Swapping side chains on a minibinder for molybdopterin-guanine dinucleotide biosynthesis protein B

The target is molybdopterin-guanine dinucleotide biosynthesis protein B from Paenibacillus.

Target sequence: MKDTPMPSTIDRQHTPVVIQIVGYKNSGKTTLIGALLQHWSTQGKKVAVIKHDAHEFQMDHAGTDTYAHTQAGAAAIAISSATRTAIIEQHSSTLEELISRFEVGYDLILVEGFKQAHYPKIVIVADEQGISLVHELVQVKWVYNRYSSSISSNLKEITFIDAEKDGIITIIHELENYIEAQGEH

Starting binder: MTLKSAVEFLLERYGDSLSDEFVEDAEEIAEEEVSEKLKKKIARLYKKYADDENATFLLAILYVVVDLMLKGIDDQTIFLEDGDGVWVFTN

Predicted structure:
Amino acid sequence: MKDTPMPSTIDRQHTPVVIQIVGYKNSGKTTLIGALLQHWSTQGKKVAVIKHDAHEFQMDHAGTDTYAHTQAGAAAIAISSATRTAIIEQHSSTLEELISRFEVGYDLILVEGFKQAHYPKIVIVADEQGISLVHELVQVKWVYNRYSSSISSNLKEITFIDAEKDGIITIIHELENYIEAQGEH
Amino acid sequence: MTLKSAVEFLLERYGDSLSDEFVEDAEEIAEEEVSEKLKKKIARLYKKYADDENATFLLAILYVVVDLMLKGIDDQTIFLEDGDGVWVFTN
Repeated sequence: MKDTPMPSTIDRQHTPVVIQIVGYKNSGKTTLIGALLQHWSTQGKKVAVIKHDAHEFQMDHAGTDTYAHTQAGAAAIAISSATRTAIIEQHSSTLEELISRFEVGYDLILVEGFKQAHYPKIVIVADEQGISLVHELVQVKWVYNRYSSSISSNLKEITFIDAEKDGIITIIHELENYIEAQGEH
Repeated sequence: MTLKSAVEFLLERYGDSLSDEFVEDAEEIAEEEVSEKLKKKIARLYKKYADDENATFLLAILYVVVDLMLKGIDDQTIFLEDGDGVWVFTN
């Protein structure tokens, strides 16, 4: 099916839109990301989801780190099933490295966390503590409000979405408009 | 990366497709000390769940994660590719 503008060729720049989803633990990030992934997947779009392991955990291997930093660029271990593949690389990756890796062949990159990064953000607010993120972070475009109280803000250009009133449908519509606007240049 | 955070990541993505019994076994793995004994436990669980492709897929991933941790490789990046896209977990 020929939809609105066909990607012209592989050599045309087709840069995926990057959207961060930020919120404190148990704010509902995983649920929202799942719904977004389901939506664009049913439209045949290729989506990458990048999740940061923010658990600093340490003690079990502190004395064995001497081997860990010598495997740069390295060996990957693949695990396949009929419908899924896992690849495990023997190093951590920066957000910028991962975004660069998915620039070709992907339509959308969803990033869970990486709060200090400078990409457009959905901030999920599930309690008063979450409100502080709206004011502290850069590039906040949408607030997905699951908190029972209304949120007031002096910040221009932030769209506030009531999660309890068709919130998923609304945020999908907002993101579709945002993505379309980015592709028009 | 910790073993607990890796298990949480896998269960967040695939937990709804897994039996309660398997989820309980995976949560036990998450709380155990990384050791050769744990690798052998994972291998036994792989046999226990041999007819469950979802369980064996996750157990194979955990076996590799544990094996790398035993070799002193704590910084890992996991890519999960399926029909919905790709999920990446990194520290």

Every structure and binding outcome here is a computer prediction, not a measurement.

1. In terms of binding the target, Glu53Asp with Asp84Asn presumably leaves the binder on par with the baseline, which is the starting design. The binder's Glu53, in helix 4, hydrogen-bonds to the target's Ser81 and the backbone of Ala82, while the shorter Asp holds no lasting contact. In a binder loop, Asn84 gives up the aspartate's contact with target Leu37 and hydrogen bond to Ser41, instead resting on Ser41 and pairing backbones with Val47. The lost bonds may matter little, or the new pairing may offset them. Neither swap is kept.

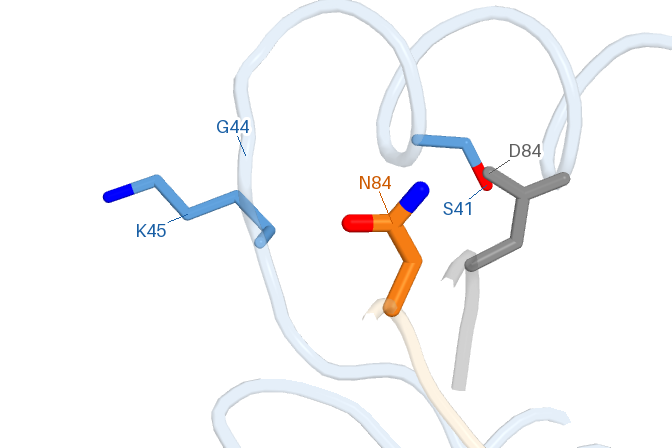
Asp84Asn near target Ser41, Gly44 and Lys45, with the old binder laid onto the new pose, the old side chain gray, the new one orange and target residues blue. Each close-up shows one of several predicted models, with close polar atoms joined by dashes; the description keeps to bonds found in a majority of the models.

2. Predicted binding by the Asp75Asn variant resembles that of the baseline. This binder loop residue keeps its backbone hydrogen bond with target His91, and its packing shifts from the target's His91 and Ser92 to His91 and Phe57. Asn is nearly the same shape as Asp, so the negative charge seems dispensable. The baseline stands.

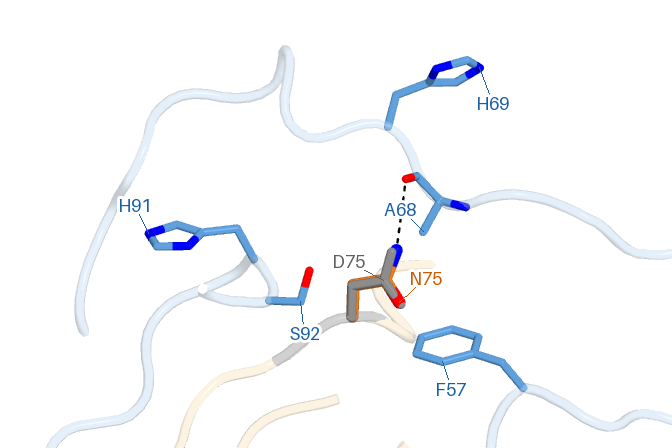
Asp75Asn with the target's Phe57, His69, His91 and Ser92.

3. With Glu8Tyr and Tyr14Ile, both in helix 1, the binder is expected to bind about as strongly as the baseline. Position 8 has no regular contact with the target as either residue. At position 14, Ile lies against target Arg84 just as Tyr does, which suggests that a branched hydrocarbon can stand in for the ring. Both swaps are set aside.

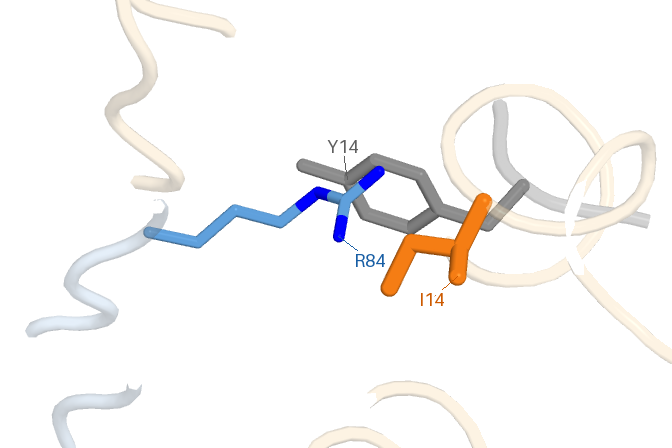
Tyr14Ile beside target Arg84.

4. Next is Glu81Asn, and predicted affinity for the target holds steady. Position 81, in the binder's strand 1, meets target Thr85 through a backbone-to-backbone hydrogen bond before and after the swap. Most side chains can support such a bond, which probably explains the indifference. Glu81 stays.

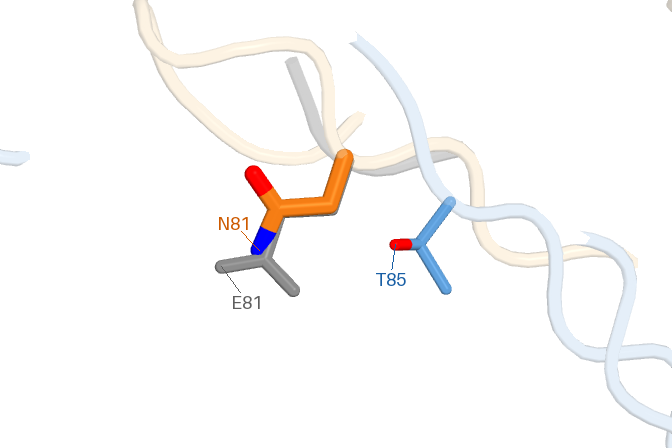
Glu81Asn next to target Thr85.

5. Glu81Ser with Thr90Tyr is binding-neutral in the model. Ser81 preserves the backbone link to target Thr85. In strand 2, Tyr90 still pairs with the backbone of target Lys51 and Asp53, and it spreads across a patch that includes Ile50, His52, Leu98 and Phe114. However, the hydrogen bonds from binder Thr90 and Thr77 to the backbone of target Ser93 disappear, and binder Asn91 pairs with Ser93 instead. The extra packing may simply be balancing lost polar contacts. The baseline is unchanged.

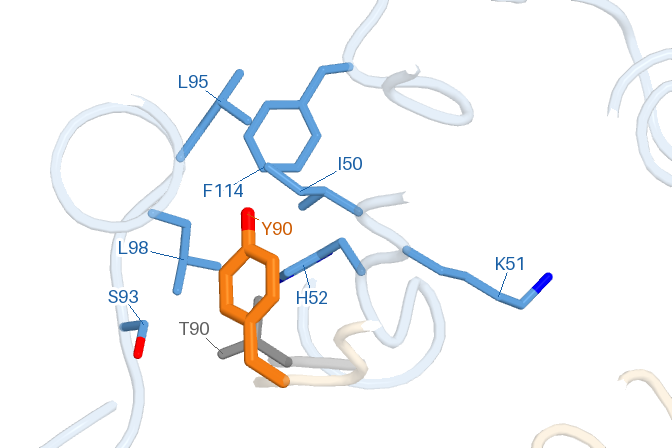
Thr90Tyr among target Ile50, Lys51, His52, Ser93, Leu98 and Phe114.

6. Phe89Leu presumably makes the binder superior to the baseline at binding the target. Both side chains sit on strand 2 against target Lys51 and Asp53. Elsewhere, binder Glu12 picks up a contact with target Thr30, while binder Glu53 loosens its hold on Ser81 and Ala82. The smaller, more flexible Leu may fit this charged surface more easily and let helix 1 settle, though the contacts alone don't establish that. This variant becomes the baseline.

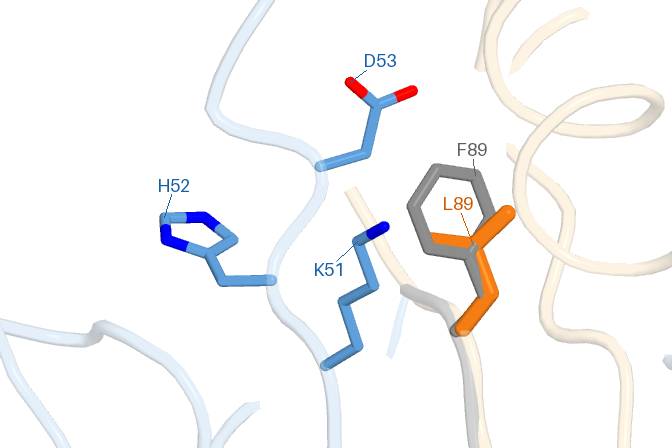
Phe89Leu against target Lys51, His52 and Asp53.

7. Modelled binding by the variant with Val86Glu and Leu89Phe trails the baseline by a wide margin. The binder's Val86, on strand 2, nestles against target Ala48, Phe102 and Tyr106. Glu keeps the backbone pairing and adds a hydrogen bond to Tyr106, but it loses Ala48 and brings a charge into a largely nonpolar site. Leu89Phe undoes the previous gain while touching the same target Lys51 and Asp53. That reversal should cost something, but the size of the drop suggests that burying a carboxylate hurts too. Both swaps are dropped.

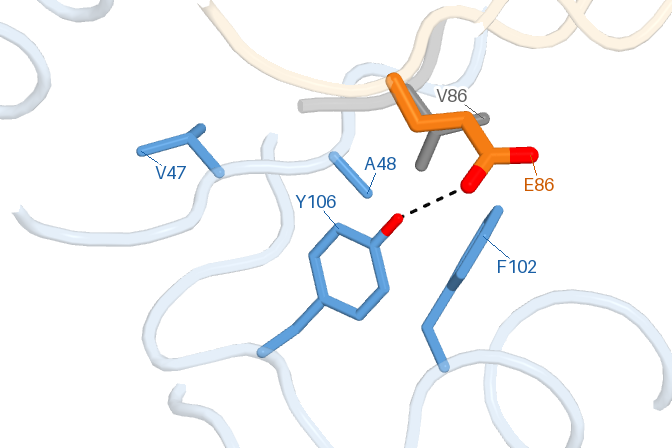
Val86Glu with target Val47, Ala48, Phe102 and Tyr106.

8. The Ser17Glu binder is predicted to bind about as strongly as the baseline. Ser17, in a binder loop, has no consistent contact with the target, whereas Glu reaches target Arg84 and forms a salt bridge. Charge pairs near water often earn little, because each partner is already well solvated, and that may be the case here. The swap is not adopted from this variant.

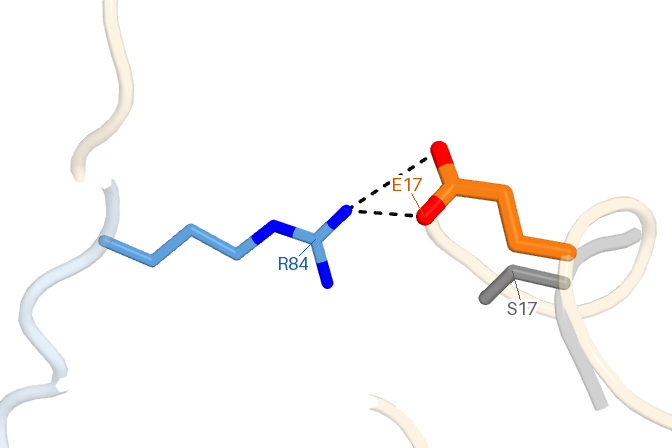
Ser17Glu and target Arg84.

9. With Glu12Lys and Leu68Tyr, computed affinity for the target worsens. In helix 1, Lys12 still touches target Thr30, but the salt bridge from Glu12 to target Lys51 is gone, replaced by a like charge in the neighborhood. In helix 4, Tyr68 adds target Ile88 to the Ile77 and Gln90 that Leu covers, while binder Val64 slips off target Ile79. Either the charge reversal or the bulkier ring could be responsible, and neither is kept.

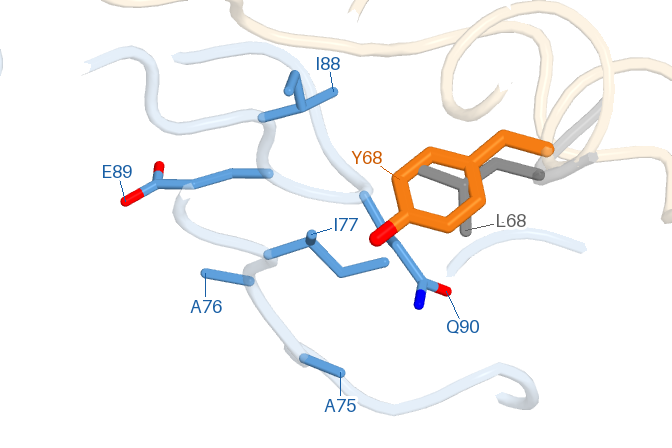
Leu68Tyr with target Ile77, Ile88, Glu89 and Gln90.

10. Asp74Tyr with Gln76Leu is a predicted gain for binding. Both sit in the binder loop leading into strand 1. Position 74 makes no persistent target contact here as Asp or Tyr. Gln76 only grazes target Ile88, Glu89, His91 and Ser92, and Leu does much the same, adding a light touch on Gln90. These contacts don't explain the gain, and neither swap can be credited alone. The pair joins Leu89 in the baseline.

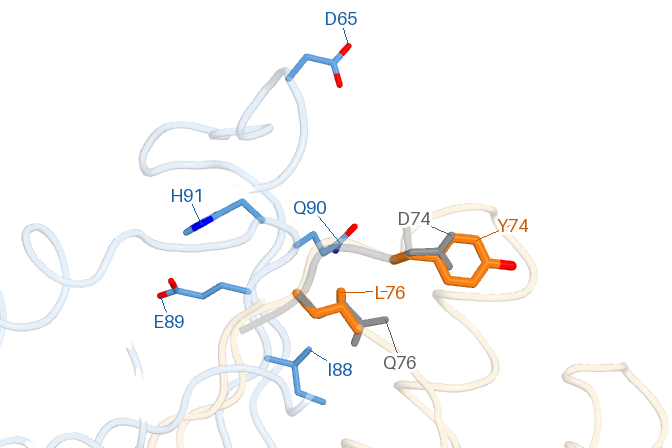
Gln76Leu and Asp74Tyr near target Asp65, Ile88, Glu89, Gln90 and His91.

11. Ser17Glu together with Trp87Phe presumably lifts binding above the baseline. The binder's Glu17 again forms its salt bridge with target Arg84. On strand 2, Trp87 lies on target Ile33, Leu37 and Val49, and the smaller Phe keeps Leu37 and Val49 while letting go of Ile33. Ser17Glu alone was neutral on an earlier baseline, which hints that Phe fits this hydrophobic patch more comfortably, but Trp87Phe is never tested by itself. Both swaps are carried forward.

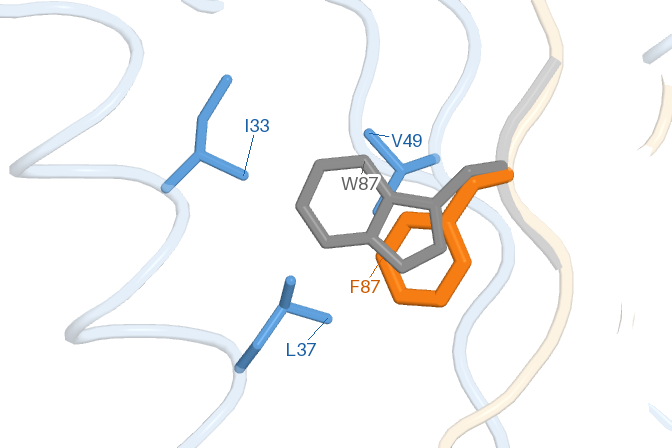
Trp87Phe over target Ile33, Leu37 and Val49.

12. Predicted binding by the variant with Met1Arg and Gly85Leu falls far behind the baseline. Beforehand, the binder's Met1 just brushes target Asp53 and Phe57, and its Gly85, at the start of strand 2, lightly touches target Val47. The variant cannot be placed reliably on the target, so there are no new contacts to read. Glycine allows backbone shapes that Leu resists, and losing it could distort the turn between the binder's strands, but Arg1 may also contribute. Both are discarded.

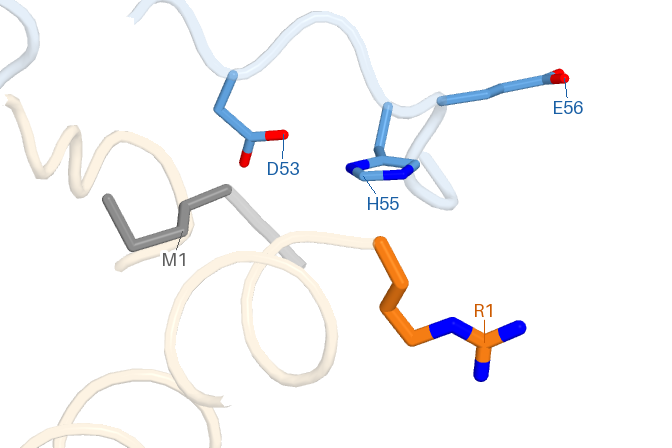
Met1Arg near target Asp53, His55 and Glu56, with the variant laid onto the earlier design's pose.

13. The Ile73Asn binder is expected to bind more weakly than the baseline. Ile73, in the loop after helix 4, leans on target Gln90, and Asn replaces that packing with a hydrogen bond to the same residue. A bond that competes with water seems a poor trade for a snug nonpolar contact, even when the partner is polar. Ile73 stays.

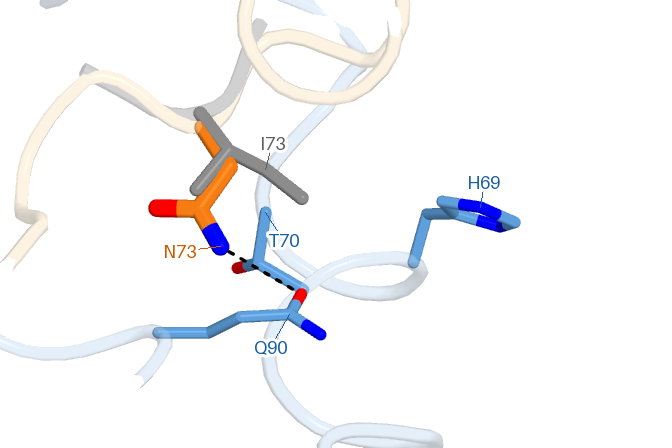
Ile73Asn with target His69, Thr70 and Gln90.

14. Next comes Lys71Glu, and predicted affinity declines. Neither side chain at this helix 4 position holds a stable contact with the target, so direct contacts don't account for the loss. One possibility lies within the binder: a positive charge near the C-terminal end of a helix tends to stabilize it, and a negative one does the opposite. Lys71 is retained.

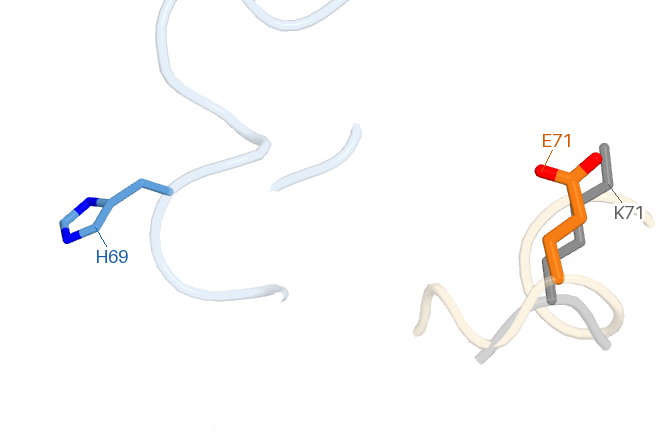
Lys71Glu near target His69.

15. Phe57Met with Leu68Ile comes out binding-neutral in the prediction. Both are in the binder's helix 4. Met57 covers the same target Ile79, Arg84, Thr85 and Ala86 as Phe, and also reaches Ser80. Ile68 inherits Leu's contacts with target Ile77 and Gln90. This face of the target appears to accept different nonpolar side chains of similar size. The baseline stays as it is.

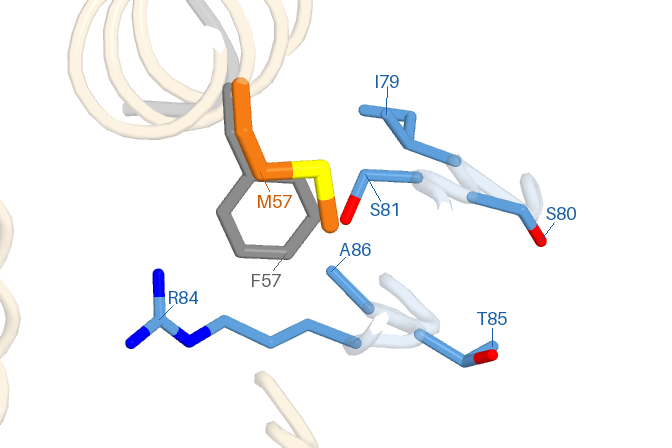
Phe57Met against target Ile79, Ser80, Arg84, Thr85 and Ala86.

16. Asp84Phe with Val88Leu presumably leaves the binder far inferior to the baseline at binding the target. In the turn, Asp84 only skims target Ser41 and Val47, while Phe settles onto Ser41. On strand 2, Leu88 keeps Val's backbone pairing and its contacts with target Ile50, Leu98 and Phe102. The visible losses are on the neighboring strand, where binder Phe79 leaves target Phe102 and binder Thr77 loses hydrogen bonds to Ser93. The longer Leu may crowd that strand, or Phe may upset the turn. Neither swap survives.

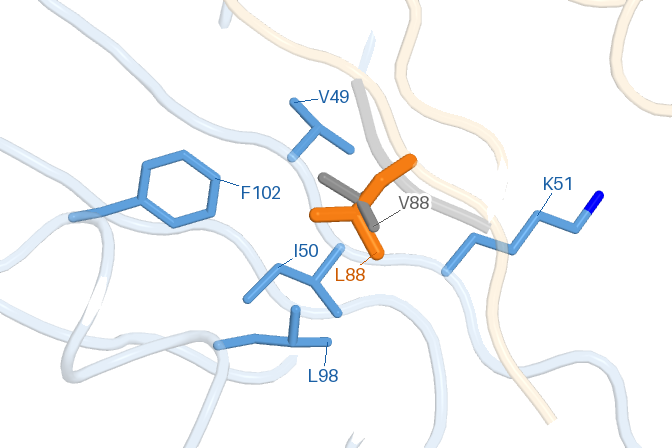
Val88Leu among target Val49, Ile50, Lys51, Leu98 and Phe102.

17. Computed binding by the variant with Phe57Met and Lys71Glu trails that of the baseline. The binder's Met57 again keeps Phe's contacts and adds target Ser80, and Glu71 again stays clear of the target. Lys71Glu alone already lowers predicted binding, while Phe57Met was part of a neutral pair, so the charge reversal is the likelier cause. Both are left out.

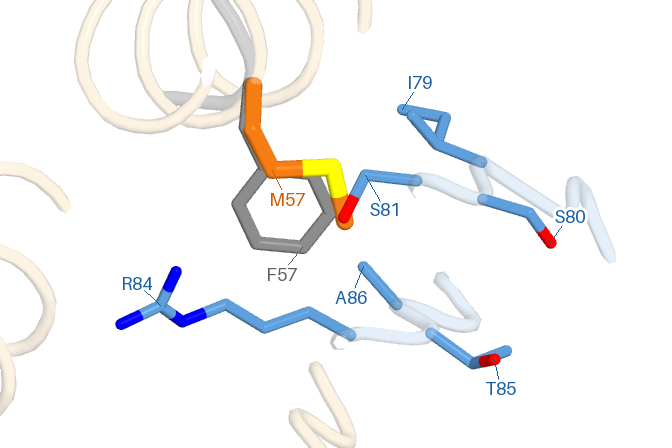
Phe57Met with target Ile79, Ser81, Arg84, Thr85 and Ala86.

18. With Ile78Met and Leu89Ile, the binder is predicted to bind more weakly than the baseline. On strand 1, Ile78 sits firmly against target Ile88, whereas Met only brushes Ile87 and Ile88. On strand 2, Ile89 keeps target Asp53 but loses Lys51, perhaps because it branches closer to the backbone than Leu does. Binder Ala60 also comes away from target Ile79. Each swap thins the packing, so either could explain the loss, and neither is kept.

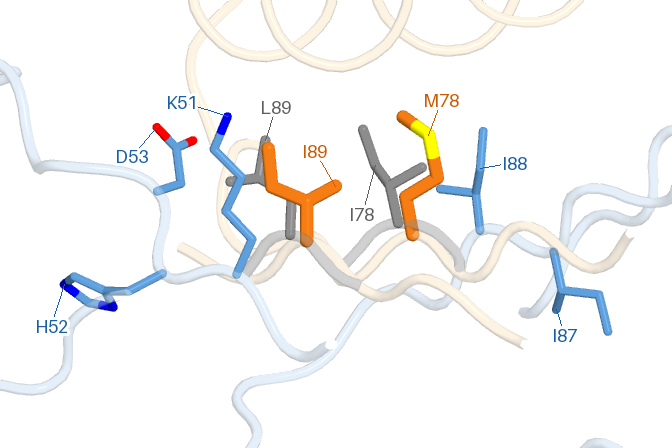
Leu89Ile and Ile78Met with target Lys51, His52, Asp53, Ile87 and Ile88.

The best design overall is variant 11, which carries Ser17Glu, Asp74Tyr, Gln76Leu, Trp87Phe and Phe89Leu. It is predicted to bind far better than the starting design, with a confidently modelled interface. In this final structure, binder Tyr74 does rest on target Phe57, a contact not steadily present when the swap first appears.

Final binder: MTLKSAVEFLLERYGDELSDEFVEDAEEIAEEEVSEKLKKKIARLYKKYADDENATFLLAILYVVVDLMLKGIYDLTIFLEDGDGVFVLTN

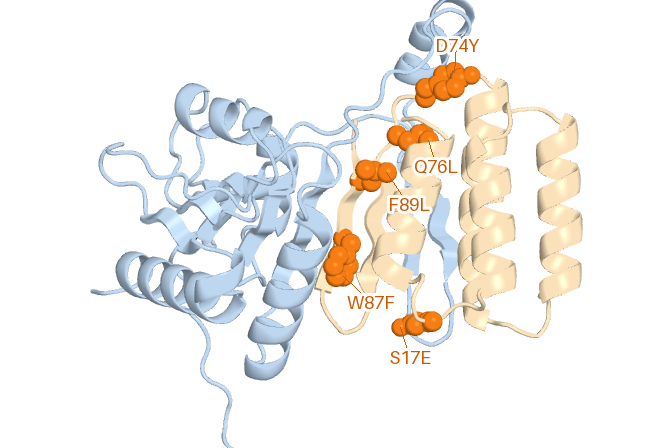
The whole final complex, with the target pale blue, the binder pale orange and the side chains that differ from the start as orange spheres.

So what does this target want? The predictions favor a binder that pairs backbones with it along two stretches: binder residues 75 to 81 against target Thr85 to His91, and binder residues 86 to 90 against target Val47 to Asp53. Where the contact runs mainly through the backbone, as at 75 and 81, other polar side chains are tolerated.

Along those strands, the predictions favor nonpolar side chains of modest size. Binder Val86 and Val88, along with Phe79, cover the target's hydrophobic patch around Ala48, Ile50, Leu98 and Phe102. Ile78 meets target Ile88, and Phe87 meets Leu37 and Val49. Leu89, against target Lys51 and Asp53, is the only gain isolated to a single swap. Helix 4 supplies a nonpolar face through positions 57, 60, 61, 64 and 68 for target Ile77, Ile79, Ala86 and Ile88, followed by Ile73 on Gln90 and a loop carrying Tyr74 and Leu76. The favored design also places binder Glu12 and Glu17 opposite target Lys51 and Arg84, and uses Thr77 to hydrogen-bond with Ser93.

The predictions argue against Asn at binder position 73 and Glu at 71. With less certainty, since these swaps come in pairs, they also argue against a charge at 86, extra bulk at 88 or in the turn at 84 and 85, Lys at 12, Tyr at 68, Arg at 1, and looser packing at 78 and 89. An added hydrogen bond, salt bridge or large ring does not by itself promise better predicted binding here, and a comfortable fit appears to count for more.